Scientist: The target is the flavodoxin domain-containing protein from Eggerthia catenaformis.

Target sequence: MNIAVVCSSKNKLTLQLADELARYGKTHVIEINEYDFNQKTDLLILGFSSLPQEKKIIKSFISKLSRAHVSNFALFSTYHMNDRRMQDIISYAIKKDLPLMREQCCCKLPLFSKKLPDDIKQLSRCYIDDMITICEHYY

Starting minibinder sequence: MKVKVYKGKGGIAIVETEEESKLEDPIEFDEKETKNLSPFEAYLKYREKMKKFYEKNKELLKKLWKKRKQ

In silico complex, binder last:
């Protein structure tokens, strides 16, 4: 199964989460401007934070995706205050008729943390394992 | 397509289509169950419900998802 973990954020904790998912998906993090839209991806996981400048970048990226090249699409996000960004992006992905997985990873980060909490790392490892299992055995 | 979005304390946003809401034992989110749990503990609770849901509805989910693919 070809897994791509794409991240729009320069936020260090968000990149650490992306790296955790990519490691356990046996791949590496792809910077959002480096993703090859012409290759087929079995599971594409797109990551972002709540930073205002990321909104347009995320939507532009999603607008270039299609069912012809992506079999399963999932989202992960980080936030400090509210998860409105995740809800907005879910709505956009549905509008674009993308094959969005049921479960998206939406992680609240503590203020002033310099490291991804161990609890969130454990969650992310289970999340990617479960998404792989769902794609392989239930879809 | 109509969808419902649920947010769990466990770091999961759940997107449920209307077709999936008609399947057996749909996953129901209850904030009281996760109120005092860490995000990972809350995810593990969701995971138990998720495993039951996917296993009970395996063949129907495959058919629904196949329709979404070309």
């Amino acid at each position: 199964m070809n897994i791509a973990v794409v991240c729009s954020s320069k936020n260090k904790l968000t990149l650490q989460l992306a790296d955790e998912l990519a490691r356990y998906g046996k791949t590496h993090v792809i910077e959002i401007n480096e993703y090859d839209f012409n290759q087929k991806t079995d599971l594409l996981i797109l990551g972002f934070s709540s930073l205002p400048q990321e909104k347009k970048i995320i939507k532009s990226f999603i607008s270039k995706l299609s069912r012809a090249h992506v079999s399963n699409f999932a989202l992960f996000s980080t936030y400090h205050m509210n998860d409105r960004r995740m809800q907005d992006i879910i709505s956009y992905a549905i509008k674009k008729d993308l094959p969005l997985m049921r479960e998206q990873c939406c992680c609240k980060l503590p203020l002033f943390s310099k490291k991804l909490p161990d609890d969130i790392k454990q969650l992310s490892r289970c999340y990617i394992d479960d998404m792989i299992t769902i794609c392989e055995h239930y879809y | 397509m109509k969808v419902k979005v649920y947010k769990g304390k466990g770091g999961i946003a759940i997107v449920e289509t209307e077709e999936e809401s008609k399947l057996e034992d749909p996953i129901e989110f209850d904030e009281k169950e996760t109120k005092n749990l860490s995000p990972f503990e809350a995810y593990l609770k969701y995971r138990e419900k998720m495993k039951k849901f996917y296993e009970k509805n395996k063949e129907l989910l495959k058919k629904l998802w196949k329709k979404r693919k070309q």

Colleague: All structures and binding effects discussed here are computed predictions, not measurements.

Scientist: What would you expect if p.Val3Tyr were applied to the binder?

Colleague: Expect stronger binding, probably. In the binder's first strand, Val3 touches only target Ile94, whereas tyrosine spreads along that helix to Ile90 and Ser91 as well. The larger ring plausibly covers more of this nonpolar patch. This becomes the best design so far.

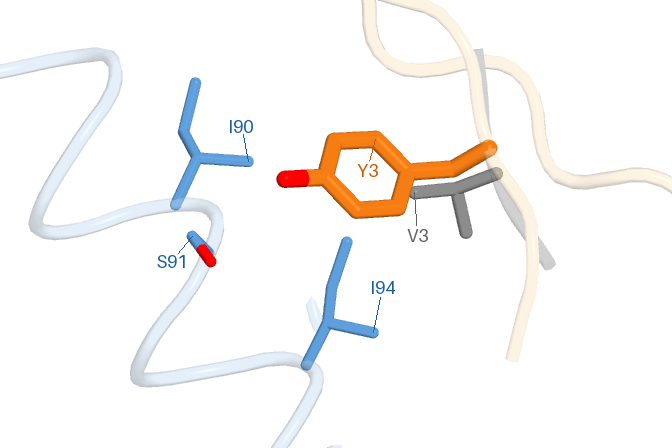
The p.Val3Tyr swap beside target Ile90, Ser91 and Ile94, with the old side chain gray, the new one orange and target residues blue. The close-ups each come from a single predicted structure, whose polar contacts are dashed; the text counts only contacts that most of the models share.

Scientist: Could adding p.Val5Thr/p.Ala13Trp boost binding?

Colleague: No, predicted binding stays about level. Binder Thr5 rests against target Ile90 as valine does. In the second strand, Trp13 keeps alanine's backbone hydrogen bond to target Gln104, adds a hydrogen bond to Asp83 and touches Met86, Gln87 and Ile90. However, binder Glu20 loses its salt bridge to target Arg102, so gains and losses may cancel. Neither swap is kept.

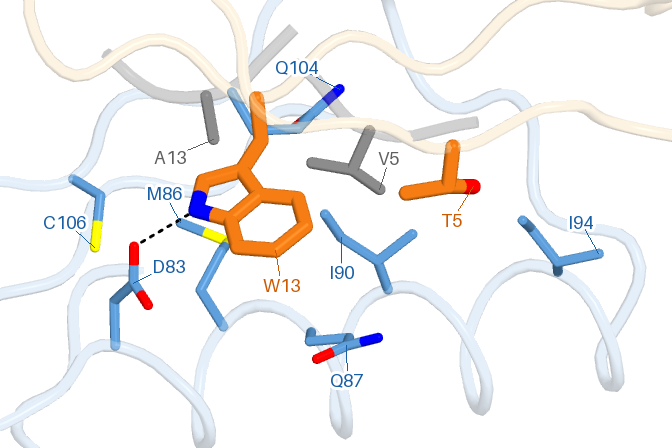
The p.Val5Thr/p.Ala13Trp swaps, with target residues including Asp83, Met86, Gln87 and Ile90.

Scientist: If we make p.Leu61Ile/p.Lys69Arg, do we lose affinity?

Colleague: No, we are predicted to gain it. Both sit in the binder's third helix. Leu61 only grazes target Tyr138, while isoleucine settles against Tyr139, and Arg69 keeps lysine's contact with target Ser71. Isoleucine's different branching may fit the aromatic surface better, but this round cannot separate the two swaps. Both join Tyr3 in the best design so far.

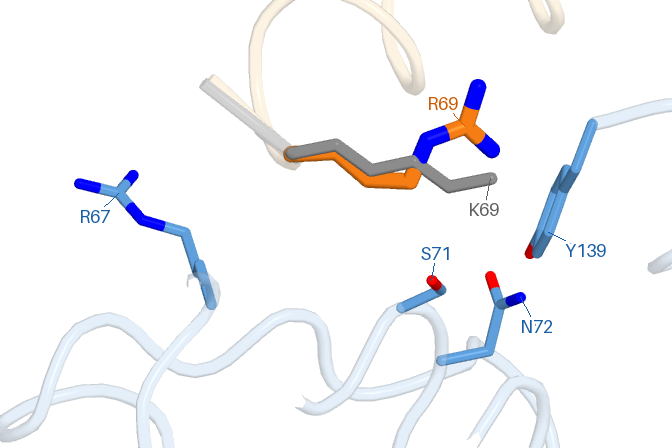
The p.Lys69Arg swap with target Arg67, Ser71, Asn72 and Tyr139.

Scientist: How does p.Tyr3Lys alter the way the binder recognises the target?

Colleague: Predicted recognition worsens. Lysine still touches target Ile94, as tyrosine does, so the contacts alone say little. A flexible, charged side chain is presumably a poorer cover for isoleucine than an aromatic ring. Binder Tyr3 stays.

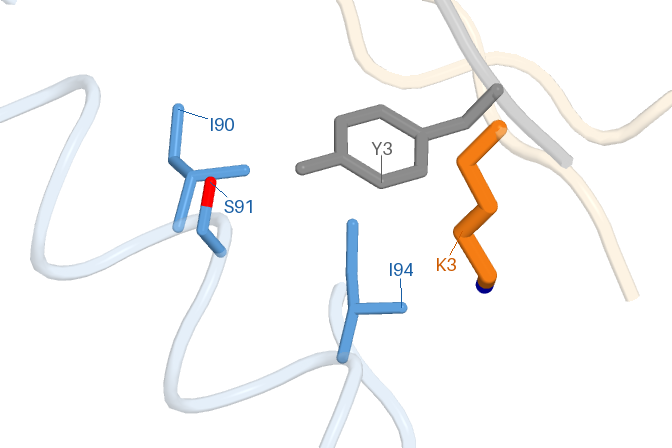
The p.Tyr3Lys swap beside target Ile90, Ser91 and Ile94.

Scientist: Would p.Trp65Phe be a gain or a loss for binding?

Colleague: A predicted loss. Trp65, late in the binder's third helix, lies against target Pro99, Leu100, Met101 and Tyr139. Phenylalanine retains only Tyr139, which suggests that a single ring cannot span the gap to the Pro99 loop. Tryptophan stays.

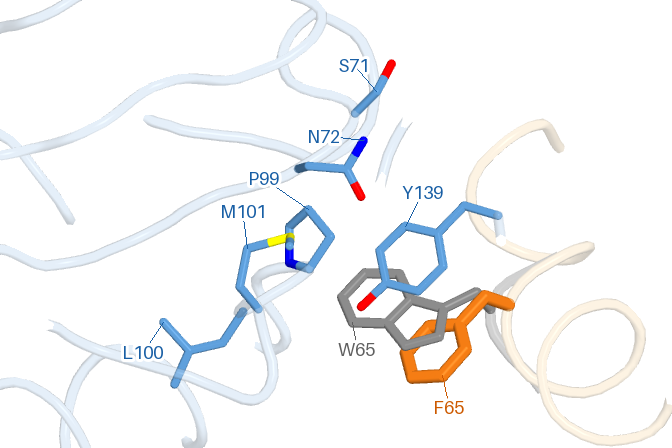
The p.Trp65Phe swap, with target residues including Pro99, Leu100, Met101 and Tyr139.

Scientist: Evaluate p.Tyr54His: better binder, worse binder, or equivalent?

Colleague: A worse binder, as modelled. Midway along the third helix, binder Tyr54 contacts target Glu103, Ile134 and Tyr138, and hydrogen bonds to the glutamate. Histidine keeps Ile134 and Tyr138 but loses Glu103, probably because it cannot reach as far as tyrosine's hydroxyl. The swap is dropped.

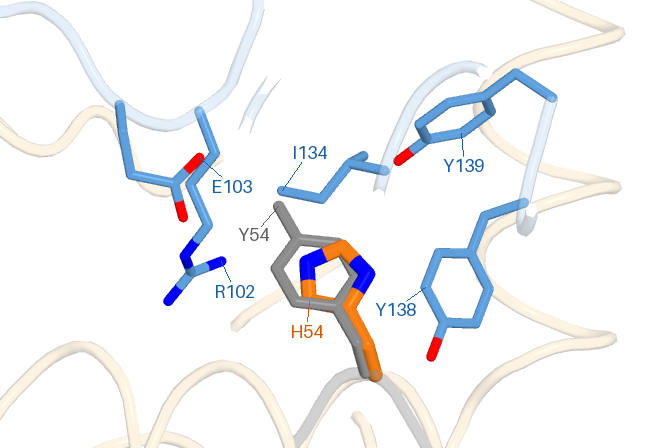
The p.Tyr54His swap, with target residues including Glu103, Ile134 and Tyr138.

Scientist: What would you expect from p.Val15Pro/p.Tyr46Asn?

Colleague: Expect much weaker binding. In the second strand, binder Val15 touches target Ile90 and pairs its backbone with Arg102. Proline, which has no amide hydrogen and suits strands poorly, loses both interactions. In the third helix, the shorter Asn46 loses tyrosine's packing and hydrogen bond with target Glu103. Binder Glu16 also loses its salt bridge to target Arg102. Either swap could be responsible, and neither is kept.

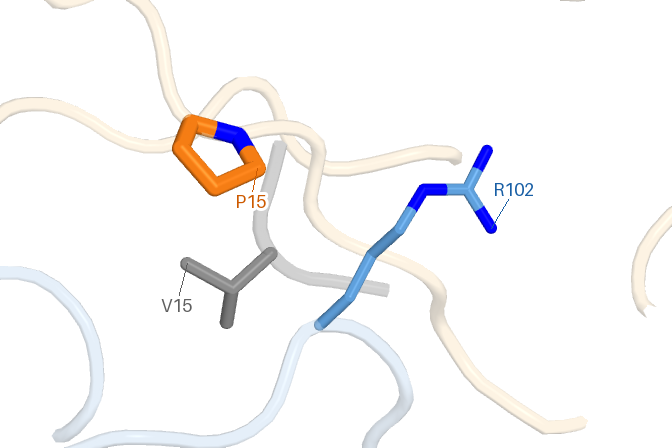
The p.Val15Pro swap near target Arg102, with the old binder overlaid on the new pose.

Scientist: Could p.Ala13Gln/p.Tyr54His boost binding?

Colleague: No, it is predicted to reduce binding. Binder Gln13 keeps the backbone bond to target Gln104, and adds a hydrogen bond to Asp83 and contact with Met86. Binder His54 again loses target Glu103. Since histidine is unfavorable alone, glutamine's extra contacts seem insufficient to compensate. Both swaps are set aside.

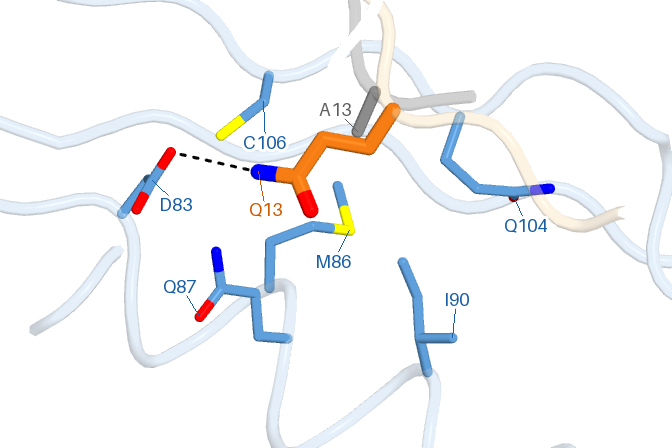
The p.Ala13Gln swap, with target residues including Asp83, Met86 and Gln104.

Scientist: If we make p.Gln70Trp, do we lose affinity?

Colleague: No, predicted affinity is roughly kept. The binder's last residue, Gln70, hydrogen bonds through its backbone to target Arg67, while tryptophan finds no lasting partner. A bond at a chain end, where fraying is common, may be worth little. The best design so far is unchanged.

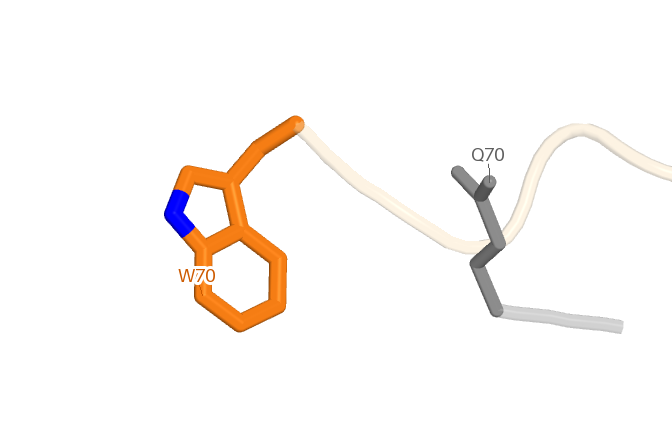
The p.Gln70Trp swap, with the old binder overlaid on the new pose and no target residue near enough to draw.

Scientist: How does p.Tyr43Phe/p.Glu55Thr alter recognition?

Colleague: Modelled recognition is about the same. Both are in the binder's third helix. Phe43 still lies against target Leu123 and Cys126, but loses Tyr127 and, lacking a hydroxyl, the hydrogen bond to Asp130. Thr55 gives up glutamate's hydrogen bond to target Tyr138. These bonds may be dispensable, or offset by gains elsewhere, such as binder Lys7 bonding to target Tyr79. Neither swap goes forward.

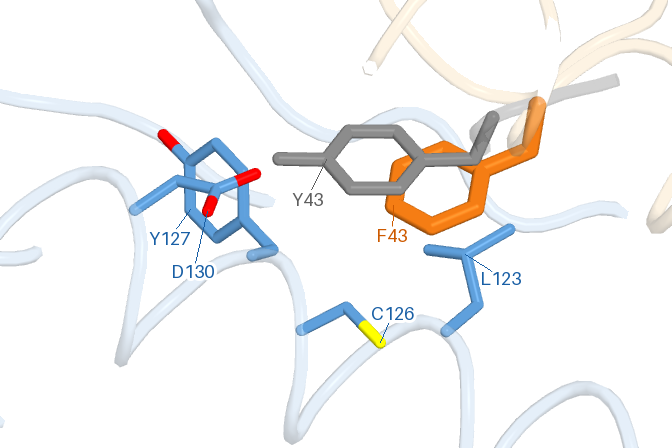
The p.Tyr43Phe swap with target Leu123, Cys126, Tyr127 and Asp130.

Scientist: Would p.Trp65Met be a gain or a loss?

Colleague: A loss, by prediction. Like phenylalanine, methionine holds on to target Tyr139 but gives up Pro99, Leu100 and Met101. Being hydrophobic is apparently not enough if the side chain leaves that loop untouched. Binder Trp65 remains.

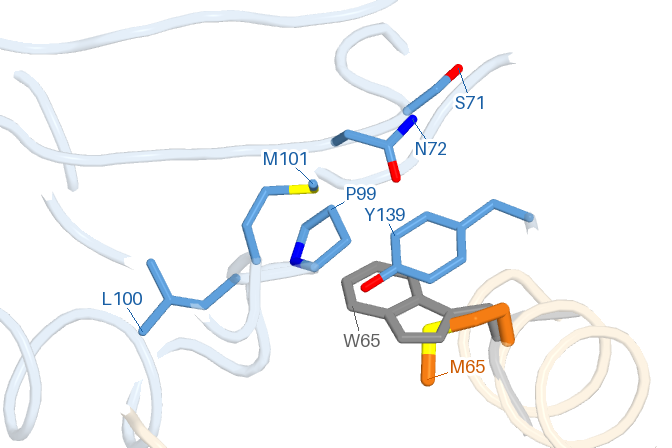
The p.Trp65Met swap, with target residues including Pro99, Leu100, Met101 and Tyr139.

Scientist: Evaluate p.Lys58Trp: better, worse, or equivalent?

Colleague: Worse, as computed. Either side chain at this third-helix position leans on target Tyr138. With tryptophan, though, binder Glu55 loses its hydrogen bond to that tyrosine and binder Lys62 loses target Tyr139. The bulky ring may disturb its neighbours, although other contacts form and the cause is uncertain. Lysine stays.

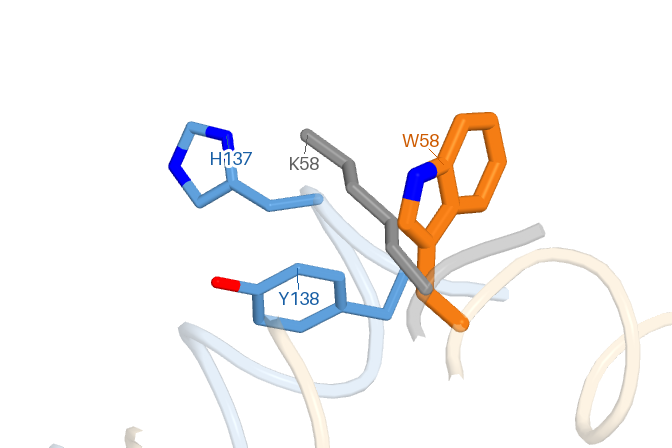
The p.Lys58Trp swap beside target His137 and Tyr138.

Scientist: What would you expect if p.Arg47Glu were applied?

Colleague: Expect far weaker binding. From the third helix, binder Arg47 touches target Cys126 and forms a salt bridge with Asp130. Glutamate makes no stable contact, and the binder shifts on the target. The likely reason is that reversing the charge turns attraction to the aspartate into repulsion. Arginine stays.

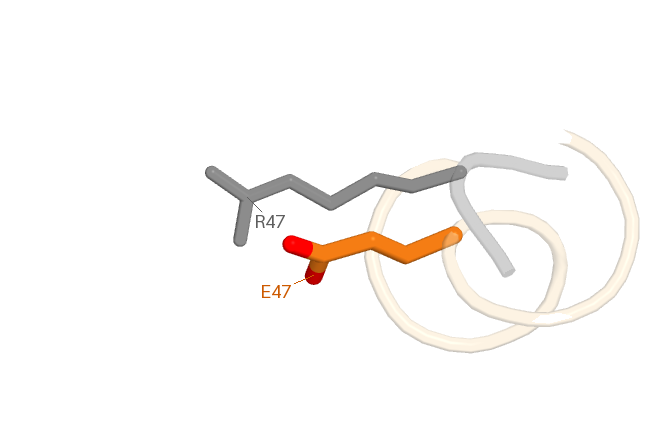
The p.Arg47Glu swap, with the old binder overlaid on the new pose and no target residue near enough to draw.

Scientist: Could p.Trp65Arg boost binding?

Colleague: No, binding is expected to stay about level. Binder Arg65 keeps contact with target Pro99 and Tyr139, and trades tryptophan's other packing for hydrogen bonds to Asn72 and the backbone of Pro99 and Leu100. Unlike phenylalanine and methionine, it still engages the loop, which suggests that either packing or polar bonds can serve there. With no clear gain, tryptophan is retained.

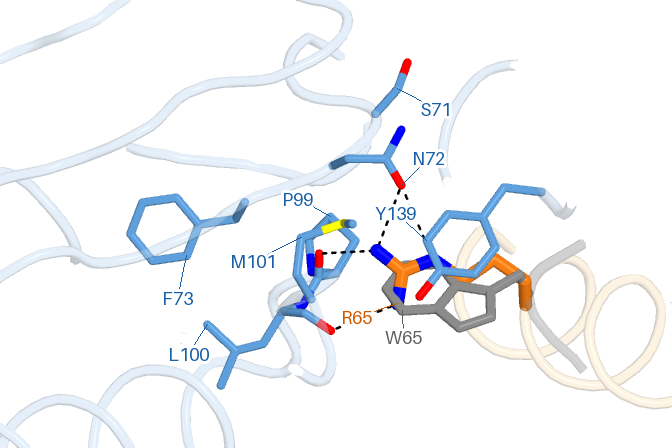
The p.Trp65Arg swap, with target residues including Asn72, Pro99, Leu100 and Tyr139.

Scientist: If we make p.Leu60Glu, do we lose affinity?

Colleague: No, predicted affinity rises. Neither leucine nor glutamate at this third-helix position touches the target consistently, so direct contacts do not explain it. Elsewhere, binder Tyr46 gains a hydrogen bond to target Arg102. Glutamate might suit this lysine-rich helix better, but that is conjecture. The swap enters the best design so far.

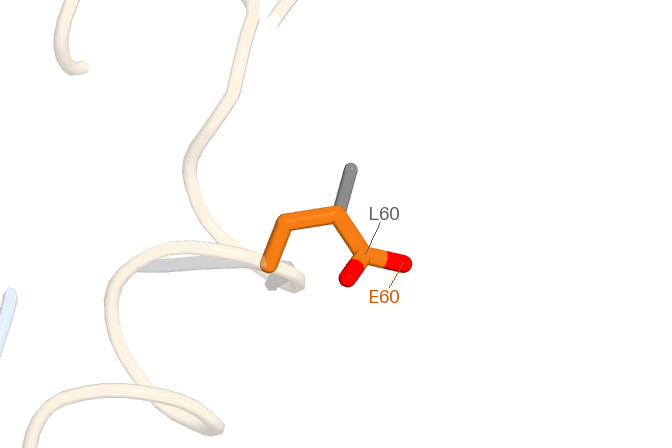
The p.Leu60Glu swap, with no target residue near enough to draw.

Scientist: How does p.Met1Val/p.Glu16Thr alter recognition?

Colleague: Predicted recognition worsens sharply. At the binder's amino terminus, Met1 reaches target Ile94, and the shorter valine does not. In the second strand, Thr16 replaces glutamate's salt bridge to target Arg102 with a hydrogen bond. The bonds from binder Gly10 to target Lys108 and binder Tyr46 to target Arg102 also vanish. Lost nonpolar cover and lost charge pairing may both matter, but this round isolates neither. Both swaps are dropped.

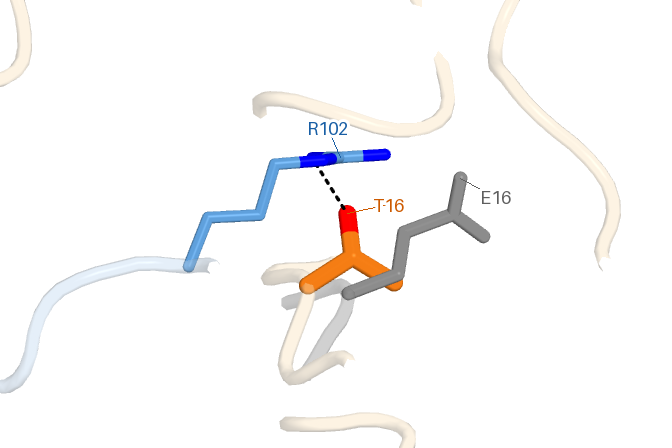
The p.Glu16Thr swap beside target Arg102.

Scientist: Would p.Val15Ala be a gain or a loss?

Colleague: A predicted loss. Binder Ala15 preserves the backbone bond to target Arg102 but no longer reaches Ile90, and binder Met1 slips off target Ile94. Valine's branched side chain therefore seems to contribute beyond the backbone pairing, through packing and perhaps its preference for strands. Valine stays.

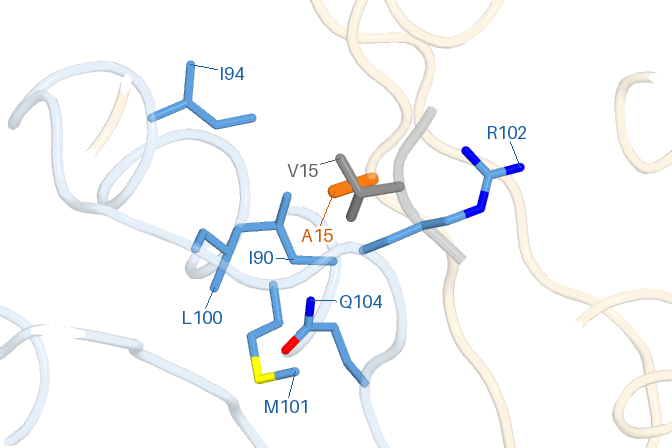
The p.Val15Ala swap, with target residues including Ile90, Ile94 and Arg102.

Scientist: Which design comes out best overall?

Colleague: The one carrying p.Val3Tyr/p.Leu60Glu/p.Leu61Ile/p.Lys69Arg. It is predicted to bind far better than the starting design, with a confidently modelled interface.

Final sequence: MKYKVYKGKGGIAIVETEEESKLEDPIEFDEKETKNLSPFEAYLKYREKMKKFYEKNKEEIKKLWKKRRQ

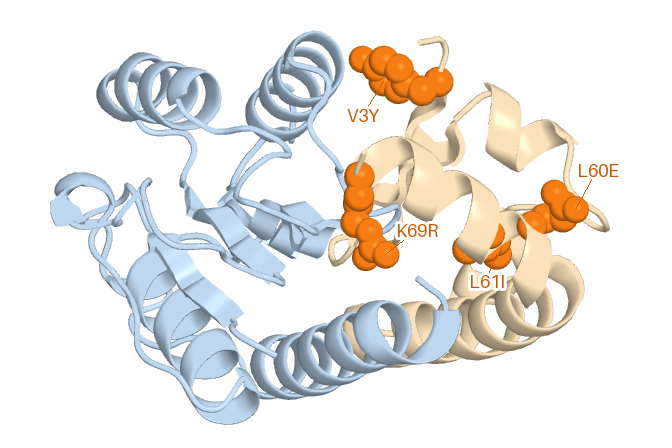
The whole final complex, with the target pale blue, the binder pale orange and side chains that differ from the start as orange spheres.

Scientist: What does this target want from a binder?

Colleague: The predictions favor a binder strand and adjoining loop that pair with the backbone of target Arg102, Gln104, Cys106 and Lys108. Beside them, target Ile90 and Ile94 prefer nonpolar cover, here from binder Tyr3 and Val15. Along the binder's third helix, the predictions favor a positive charge at 47 facing target Asp130, tyrosine at 54 reaching target Glu103, and tryptophan or arginine at 65 engaging the target's Pro99 loop.

Binder Met1, Glu16, Tyr46, Ile61 and Arg69 also look worth keeping, though their evidence comes from paired swaps. Away from the interface, glutamate is favored over leucine at 60.

In the binder, the predictions argue against reversing the charge at 47, shrinking the side chain at 15 or 54, phenylalanine or methionine at 65, lysine at 3, tryptophan at 58, and probably proline in the pairing strand.